# Minibinder variants against a MaoC-like dehydratase

The target was a MaoC-like dehydratase from Alphaproteobacteria.

Target sequence: MSKSLFLDDLQVGQQWHGGPIEMTEADIIRFASEYDPQPMHIDSAAAANGRFGGIIASGWHVASVVMRDFVEVAPFGNTPLLGLKIDDLTWRVPVRPGDVLRITREVVDIARSRSKPDRGVLTMRMTVTNQEGAVVMAFTNLIQMPTRPDIDS

Starting binder sequence: KSPPERAFNRLFGAVLMNELLDDAELATENYRTLFRAFAKSFGGDKAAFRRILDENPDQVEEIRAFERRYGLNSIEEYLR

Here is the predicted structure of the unmutated complex.
Amino acid sequence: MSKSLFLDDLQVGQQWHGGPIEMTEADIIRFASEYDPQPMHIDSAAAANGRFGGIIASGWHVASVVMRDFVEVAPFGNTPLLGLKIDDLTWRVPVRPGDVLRITREVVDIARSRSKPDRGVLTMRMTVTNQEGAVVMAFTNLIQMPTRPDIDS
Amino acid sequence: KSPPERAFNRLFGAVLMNELLDDAELATENYRTLFRAFAKSFGGDKAAFRRILDENPDQVEEIRAFERRYGLNSIEEYLR
Repeated sequence: MSKSLFLDDLQVGQQWHGGPIEMTEADIIRFASEYDPQPMHIDSAAAANGRFGGIIASGWHVASVVMRDFVEVAPFGNTPLLGLKIDDLTWRVPVRPGDVLRITREVVDIARSRSKPDRGVLTMRMTVTNQEGAVVMAFTNLIQMPTRPDIDS
Repeated sequence: KSPPERAFNRLFGAVLMNELLDDAELATENYRTLFRAFAKSFGGDKAAFRRILDENPDQVEEIRAFERRYGLNSIEEYLR
């Protein structure tokens, strides 16, 4: 049912919300065993003896579930998007087994291309909070996005 | 782990991840949010609150250093 949106349909300040996403211990260990196999992410005994006192999720796992949620929410429908850049990615609060994440996506800038009028750059701020409302991760995403085609011409 | 122990670990983890970053506003906002949750987990039982602090002296010293750096006084305000 998602209606496709194009760059010229958006306004600064517009928001979409994602989650809830539960971060289970099994998923944390599975992701990190493949992509970030540091002991604090995969070895319960080592993690318990470390500074965090237990398993925490890889920051890259948190970033990956944000992308999965974006695809599932599909805020722009079937509009083809091309990720260009991520700025200011910060991990601020550890994500632990059983944490529940929520995502806010906000349009912070819209720049139409002067040389290519059929597309431009959408700048979005992504903020991820846990069940307590603390921001666990945030980043800015620059996305190439088409303008609405003129099919009557 | 009990609810207070989990809330303490979240609070300390946030201190650890933010103490060297240069974003005081978000760091203090997250701290206040997580401290409120930690304090709530005791249901007013200040003796239990003191016991968790006493059991974790090194972590508490890091939390107190964080509070001093940002002009926070949450622990003392709660115990008052």

All structures and binding effects reported here were computed, not measured.

## L16E

L16, in binder helix 1, packed against target R51 and F52. With L16E applied, predicted binding went down, and leucine was retained. The glutamate formed a salt bridge with R51 but lost the packing on both residues, suggesting that the charge pair could not replace the nonpolar contact.

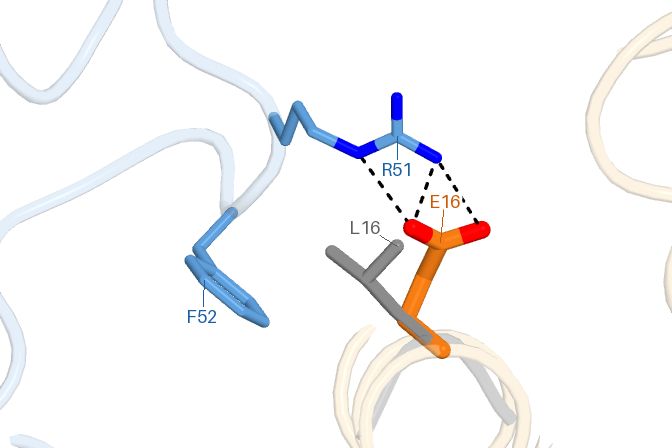
L16E is shown with the old side chain in gray, the new one in orange, and target R51 and F52 in blue. These views use one predicted model apiece and draw its polar contacts as dashes; the text goes by what most predictions agree on, which may be fewer bonds.

## N18Q

N18, in binder helix 1, lay against target R92 and hydrogen-bonded to its side chain and backbone. In the modelled complex, N18Q enhanced affinity and was carried forward. The glutamine kept the packing without those hydrogen bonds, while binder A14 gained contact with target V93. The longer side chain may have let the helix settle more favorably.

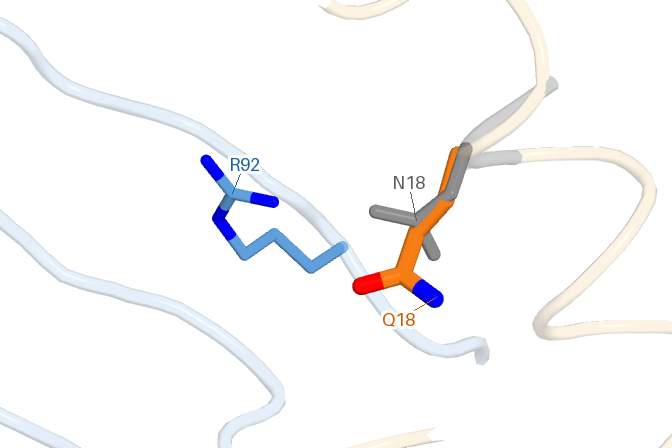
N18Q is shown beside target R92.

## A14L/A27I/E62Q

Binder A14 rested on target V93, A27 in helix 2 grazed target R92, and E62 in helix 4 formed a salt bridge with target R51. The prediction for A14L/A27I/E62Q was much lower affinity than the best design so far, and the variant was discarded. No reliable binding arrangement emerged. Crowding by L14 was one possible cause, but the mutations were not tested separately.

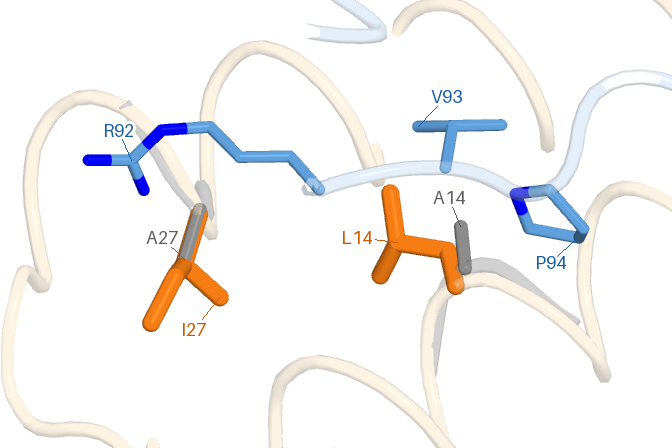
A14L and A27I are shown with target R92, V93 and P94.

## L21Q

L21, in the loop after binder helix 1, packed against target R92. When L21Q was introduced, predicted binding rose, and the mutation was kept alongside N18Q. The glutamine preserved the packing and added a hydrogen bond to the backbone of target W91, plausibly anchoring the loop to that strand. Binder D22 gained a backbone hydrogen bond to R92, while binder D23 lost its packing and salt bridge there.

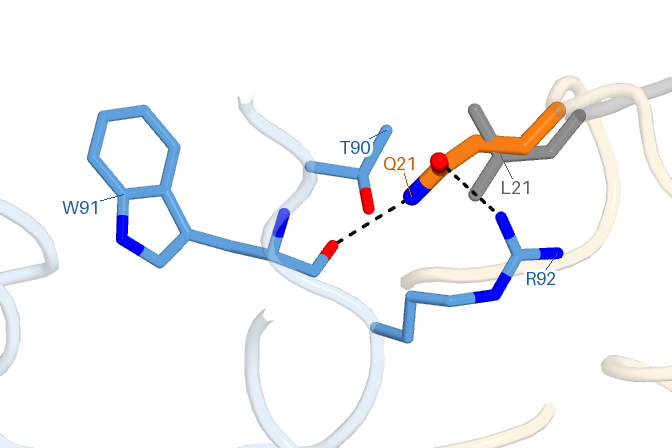
L21Q is shown with target T90, W91 and R92.

## R6E

R6, in binder helix 1, made no consistent target contact. R6E was computed to be roughly affinity-neutral and was not adopted from this variant. The glutamate also stayed off the target, which probably explained the tolerance of a charge reversal, although binder R10 gained packing against target R96.

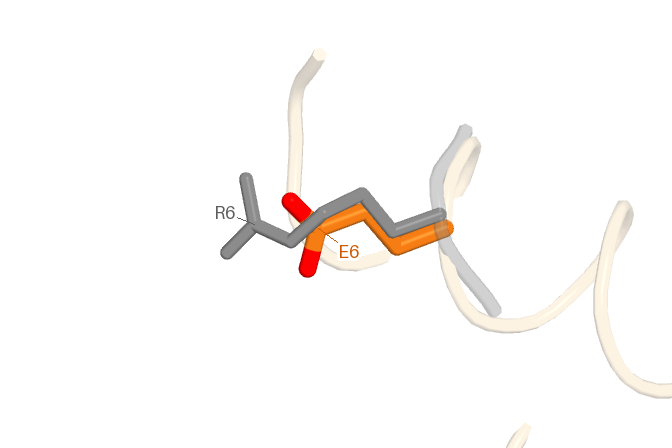
R6E is shown with no target residue close enough to draw.

## E19Q

Binder E19, also in helix 1, had no stable partner on the target. The predicted effect of E19Q was about neutral, and glutamate stayed. The glutamine found no partner either, so this charge appeared to matter little.

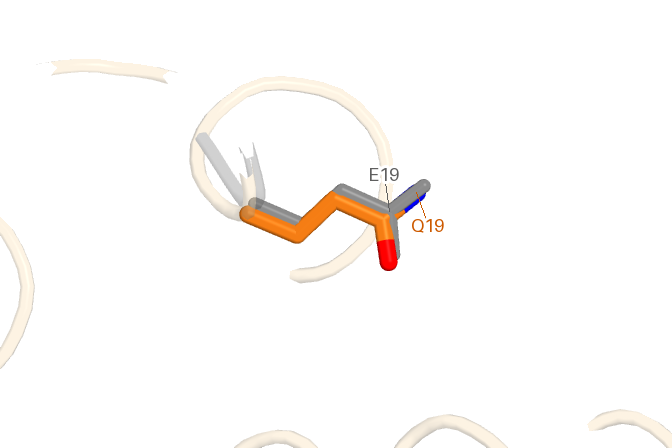
E19Q is shown without any target residue in drawing range.

## F12W

F12, in binder helix 1, only brushed target R51. With F12W in place, modelled binding fell, and the mutation was dropped. The tryptophan added a hydrogen bond to the R51 backbone, so the contacts did not explain the decline.

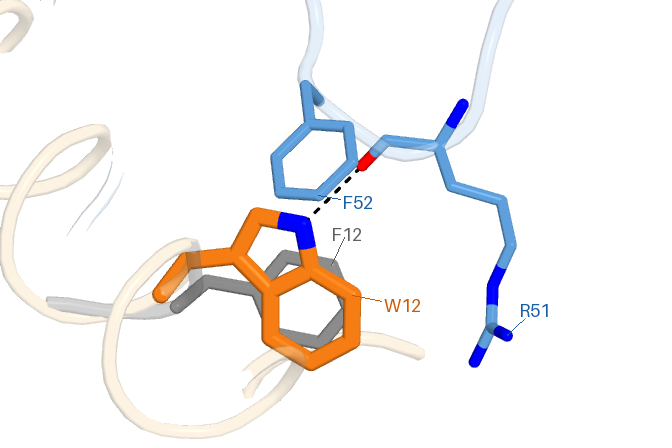
F12W is shown near target R51 and F52.

## L26E

L26, in binder helix 2, packed against target R92 and V135. In the complex, L26E was predicted to reduce affinity sharply, and it was rejected. The glutamate still lay against R92 and formed a salt bridge with it, but left V135, and binder Q18, Q21 and D22 each lost an interaction with R92. A carboxylate probably suited the valine poorly and disturbed the arrangement around the arginine.

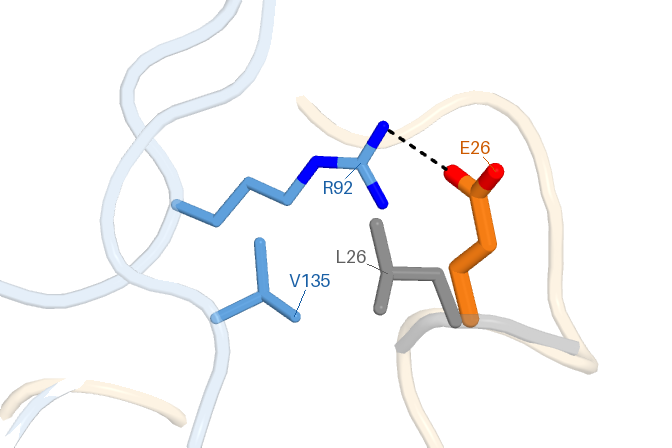
L26E is shown with target R92 and V135.

## G13A

G13, in binder helix 1, made only glancing contact with target F52, P94 and R96. The prediction for G13A was a large loss of affinity, so glycine remained. The added methyl group packed against F52 and P94, but binder N9 and Q18 lost hydrogen bonds to target R96 and R92, respectively, and binder A14 came off target V93. Even this small side chain seemed to obstruct the helix's close approach.

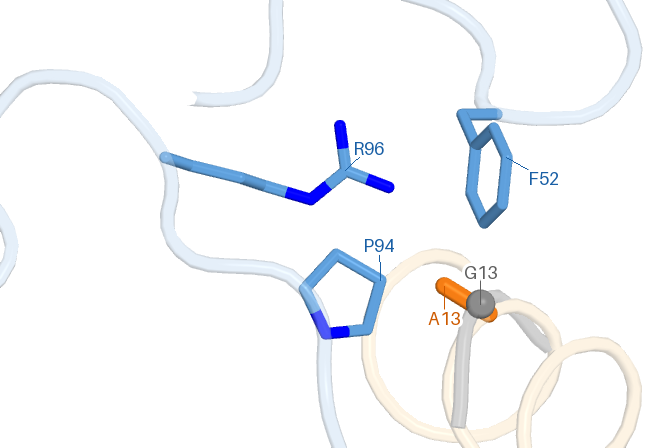
G13A is shown with target F52, P94 and R96.

## Q21R

Binder Q21 hydrogen-bonded to the backbone of target W91 and lay against target R92. When Q21R was applied, predicted binding dropped steeply, and glutamine was retained. The arginine made no lasting contact, and binder A14, Q18 and D22 lost interactions with target V93 or R92. Loss of the backbone anchor was a likely cause, perhaps compounded by repulsion from R92.

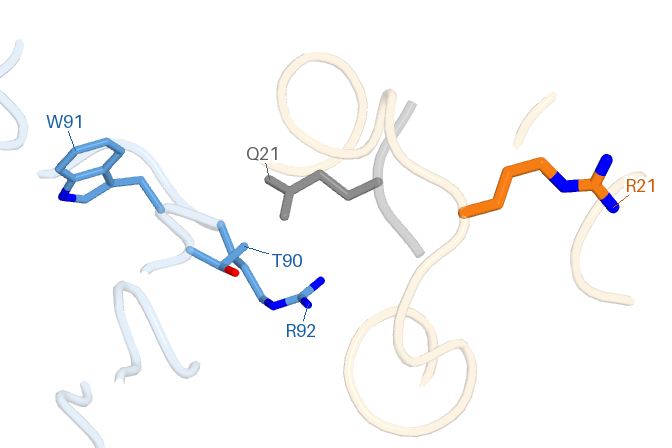
Q21R is shown beside target T90, W91 and R92.

## G13E/M17L/Q21Y

Binder G13 skimmed target F52, P94 and R96, while binder M17 nestled among target F52, W91, R92, V93 and P94, and binder Q21 engaged W91 and R92. G13E/M17L/Q21Y was modelled as strongly affinity-reducing and was discarded. The binder could not be placed on the target with confidence. The G13A result made crowding by E13 plausible, but either accompanying mutation could have contributed.

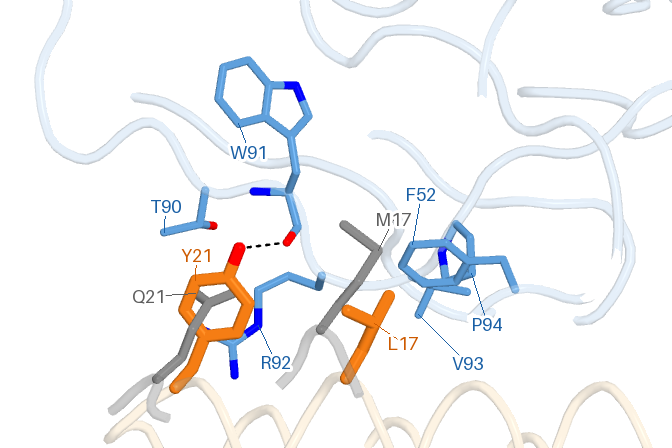
M17L and Q21Y are shown with target F52 and T90 through P94.

## Q21N

Q21N shortened the binder side chain that reached target W91 and R92 by one methylene group. Its predicted effect was lower affinity, and it was not kept. The asparagine held neither contact, and binder A14, Q18 and D22 again lost interactions. An amide evidently was not enough, and glutamine's reach seemed necessary.

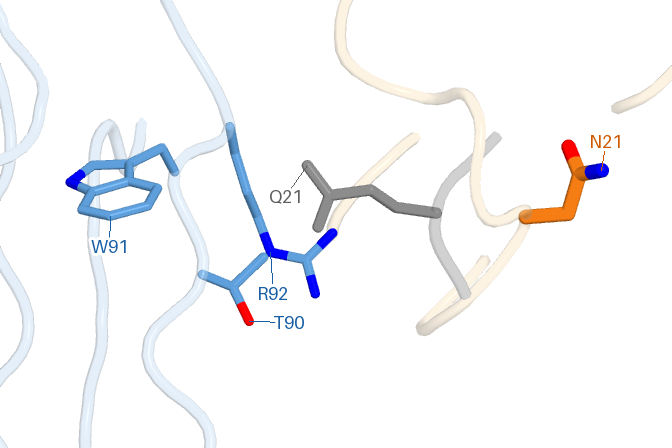
Q21N is shown near target T90, W91 and R92.

## K1M/A7Q/A65E

Binder K1 at the N terminus, A7 in helix 1 and A65 in helix 4 all lacked persistent target contacts. With K1M/A7Q/A65E applied, predicted binding stayed about flat, leaving the best design so far unchanged. M1 grazed target G53, Q7 grazed target E132, and E65 remained unengaged. These contacts were probably too marginal to matter.

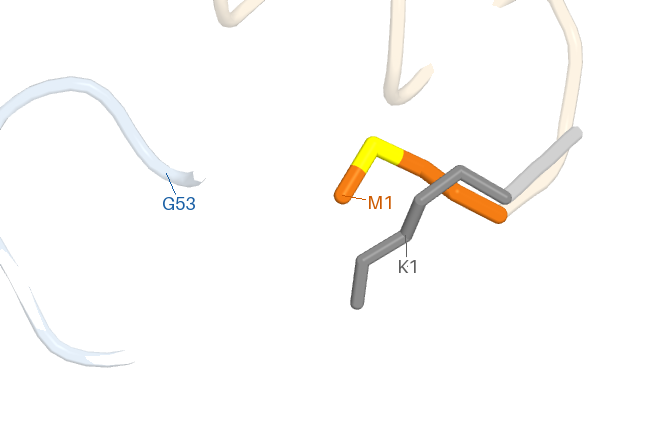
K1M is shown with target G53.

## L16R

Binder L16 provided nonpolar packing against target R51 and F52. In the modelled complex, L16R reduced affinity and was set aside. The arginine kept both contacts and hydrogen-bonded to the R51 backbone, and binder A37 gained contact with target E132, but binder E62 lost its salt bridge to R51. Together with L16E, this suggested that an uncharged side chain fitted here better than either charge.

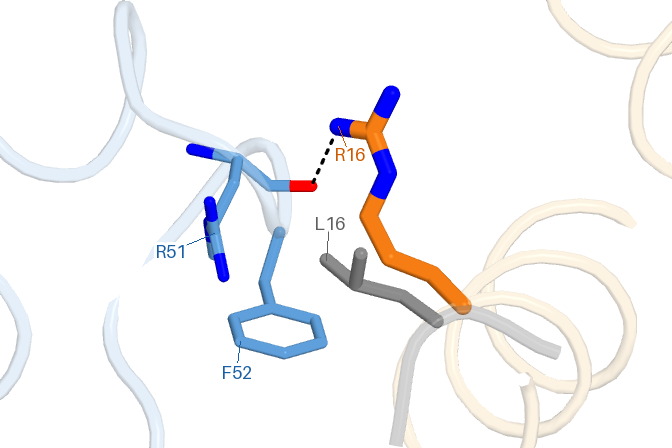
L16R is shown with target R51 and F52.

## E62Y

Binder E62 paired with the positive charge of target R51. The prediction for E62Y was weaker binding, so glutamate was kept. The tyrosine hydrogen-bonded to R51, and binder A37 again met target E132. A neutral hydrogen bond apparently did not make up for the salt bridge.

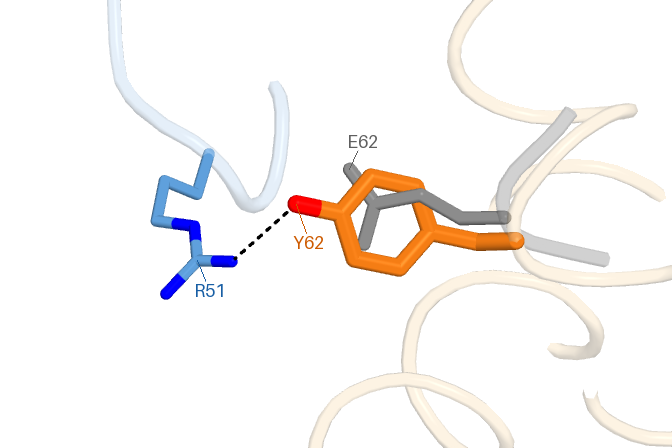
E62Y is shown beside target R51.

## R6E/N9R/T33I

Binder R6 had no regular target contact, N9 made a backbone hydrogen bond to target R96, and T33 in helix 2 packed against target E132 and A134. When R6E/N9R/T33I was applied, predicted binding went up, and all three mutations were kept.

Binder R9 retained the backbone bond, packed against target F52, G53 and R96, and hydrogen-bonded to the G53 backbone. Binder I33 extended its packing to target G133, while binder E6 brushed R96 and binder R10 lay against it. The broader contact may have outweighed repulsion between R96 and the nearby R9 and R10. R6E alone had been about neutral, but no single mutation could be credited.

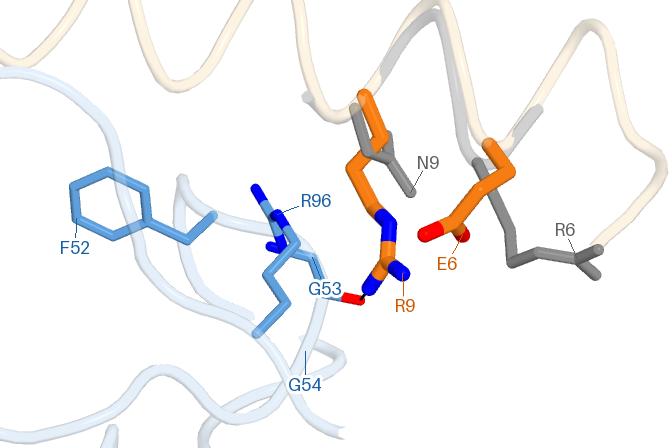
N9R and R6E are shown with target F52, G53, G54 and R96.

## Combined design: R6E/N9R/N18Q/L21Q/T33I

The best design overall carried these five mutations. It was predicted to bind far better than the starting design, with a confidently modelled interface.

Final binder sequence: KSPPEEAFRRLFGAVLMQELQDDAELATENYRILFRAFAKSFGGDKAAFRRILDENPDQVEEIRAFERRYGLNSIEEYLR

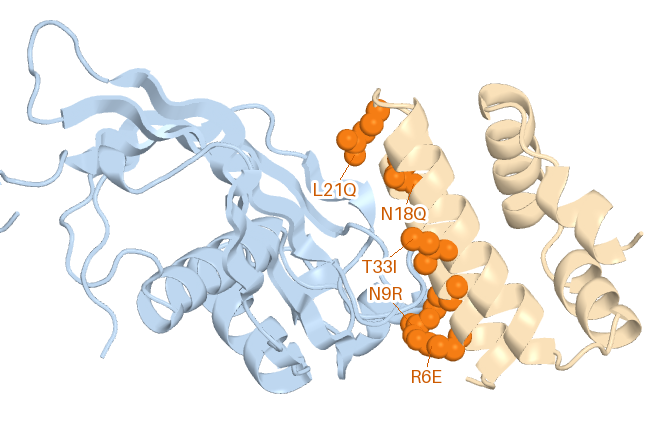
The final complex is shown with the target in pale blue, the binder in pale orange, and side chains that differ from the start as orange spheres.

The predictions favored a binder that covered the target's W91–V93 strand and neighboring loops with nonpolar side chains: M17 at the center, A14 on target V93, L16 on target R51 and F52, L26 on target R92 and V135, and I33 and L34 along target E132–A134. Around these, they favored polar side chains able to reach the target backbone, most clearly binder Q21 at W91, accompanied by binder R9 at G53 and N30 at V135. Glutamine was preferred to asparagine at binder position 18, and binder E62 and R10 supplied salt bridges to target R51 and D99, respectively.

On the binder, the predictions argued against adding a side chain at G13, placing charge at 16 or 26, introducing tryptophan at 12, shortening or charging Q21, and exchanging E62 for tyrosine. A new salt bridge did not improve modelled binding where it came at the cost of nonpolar packing.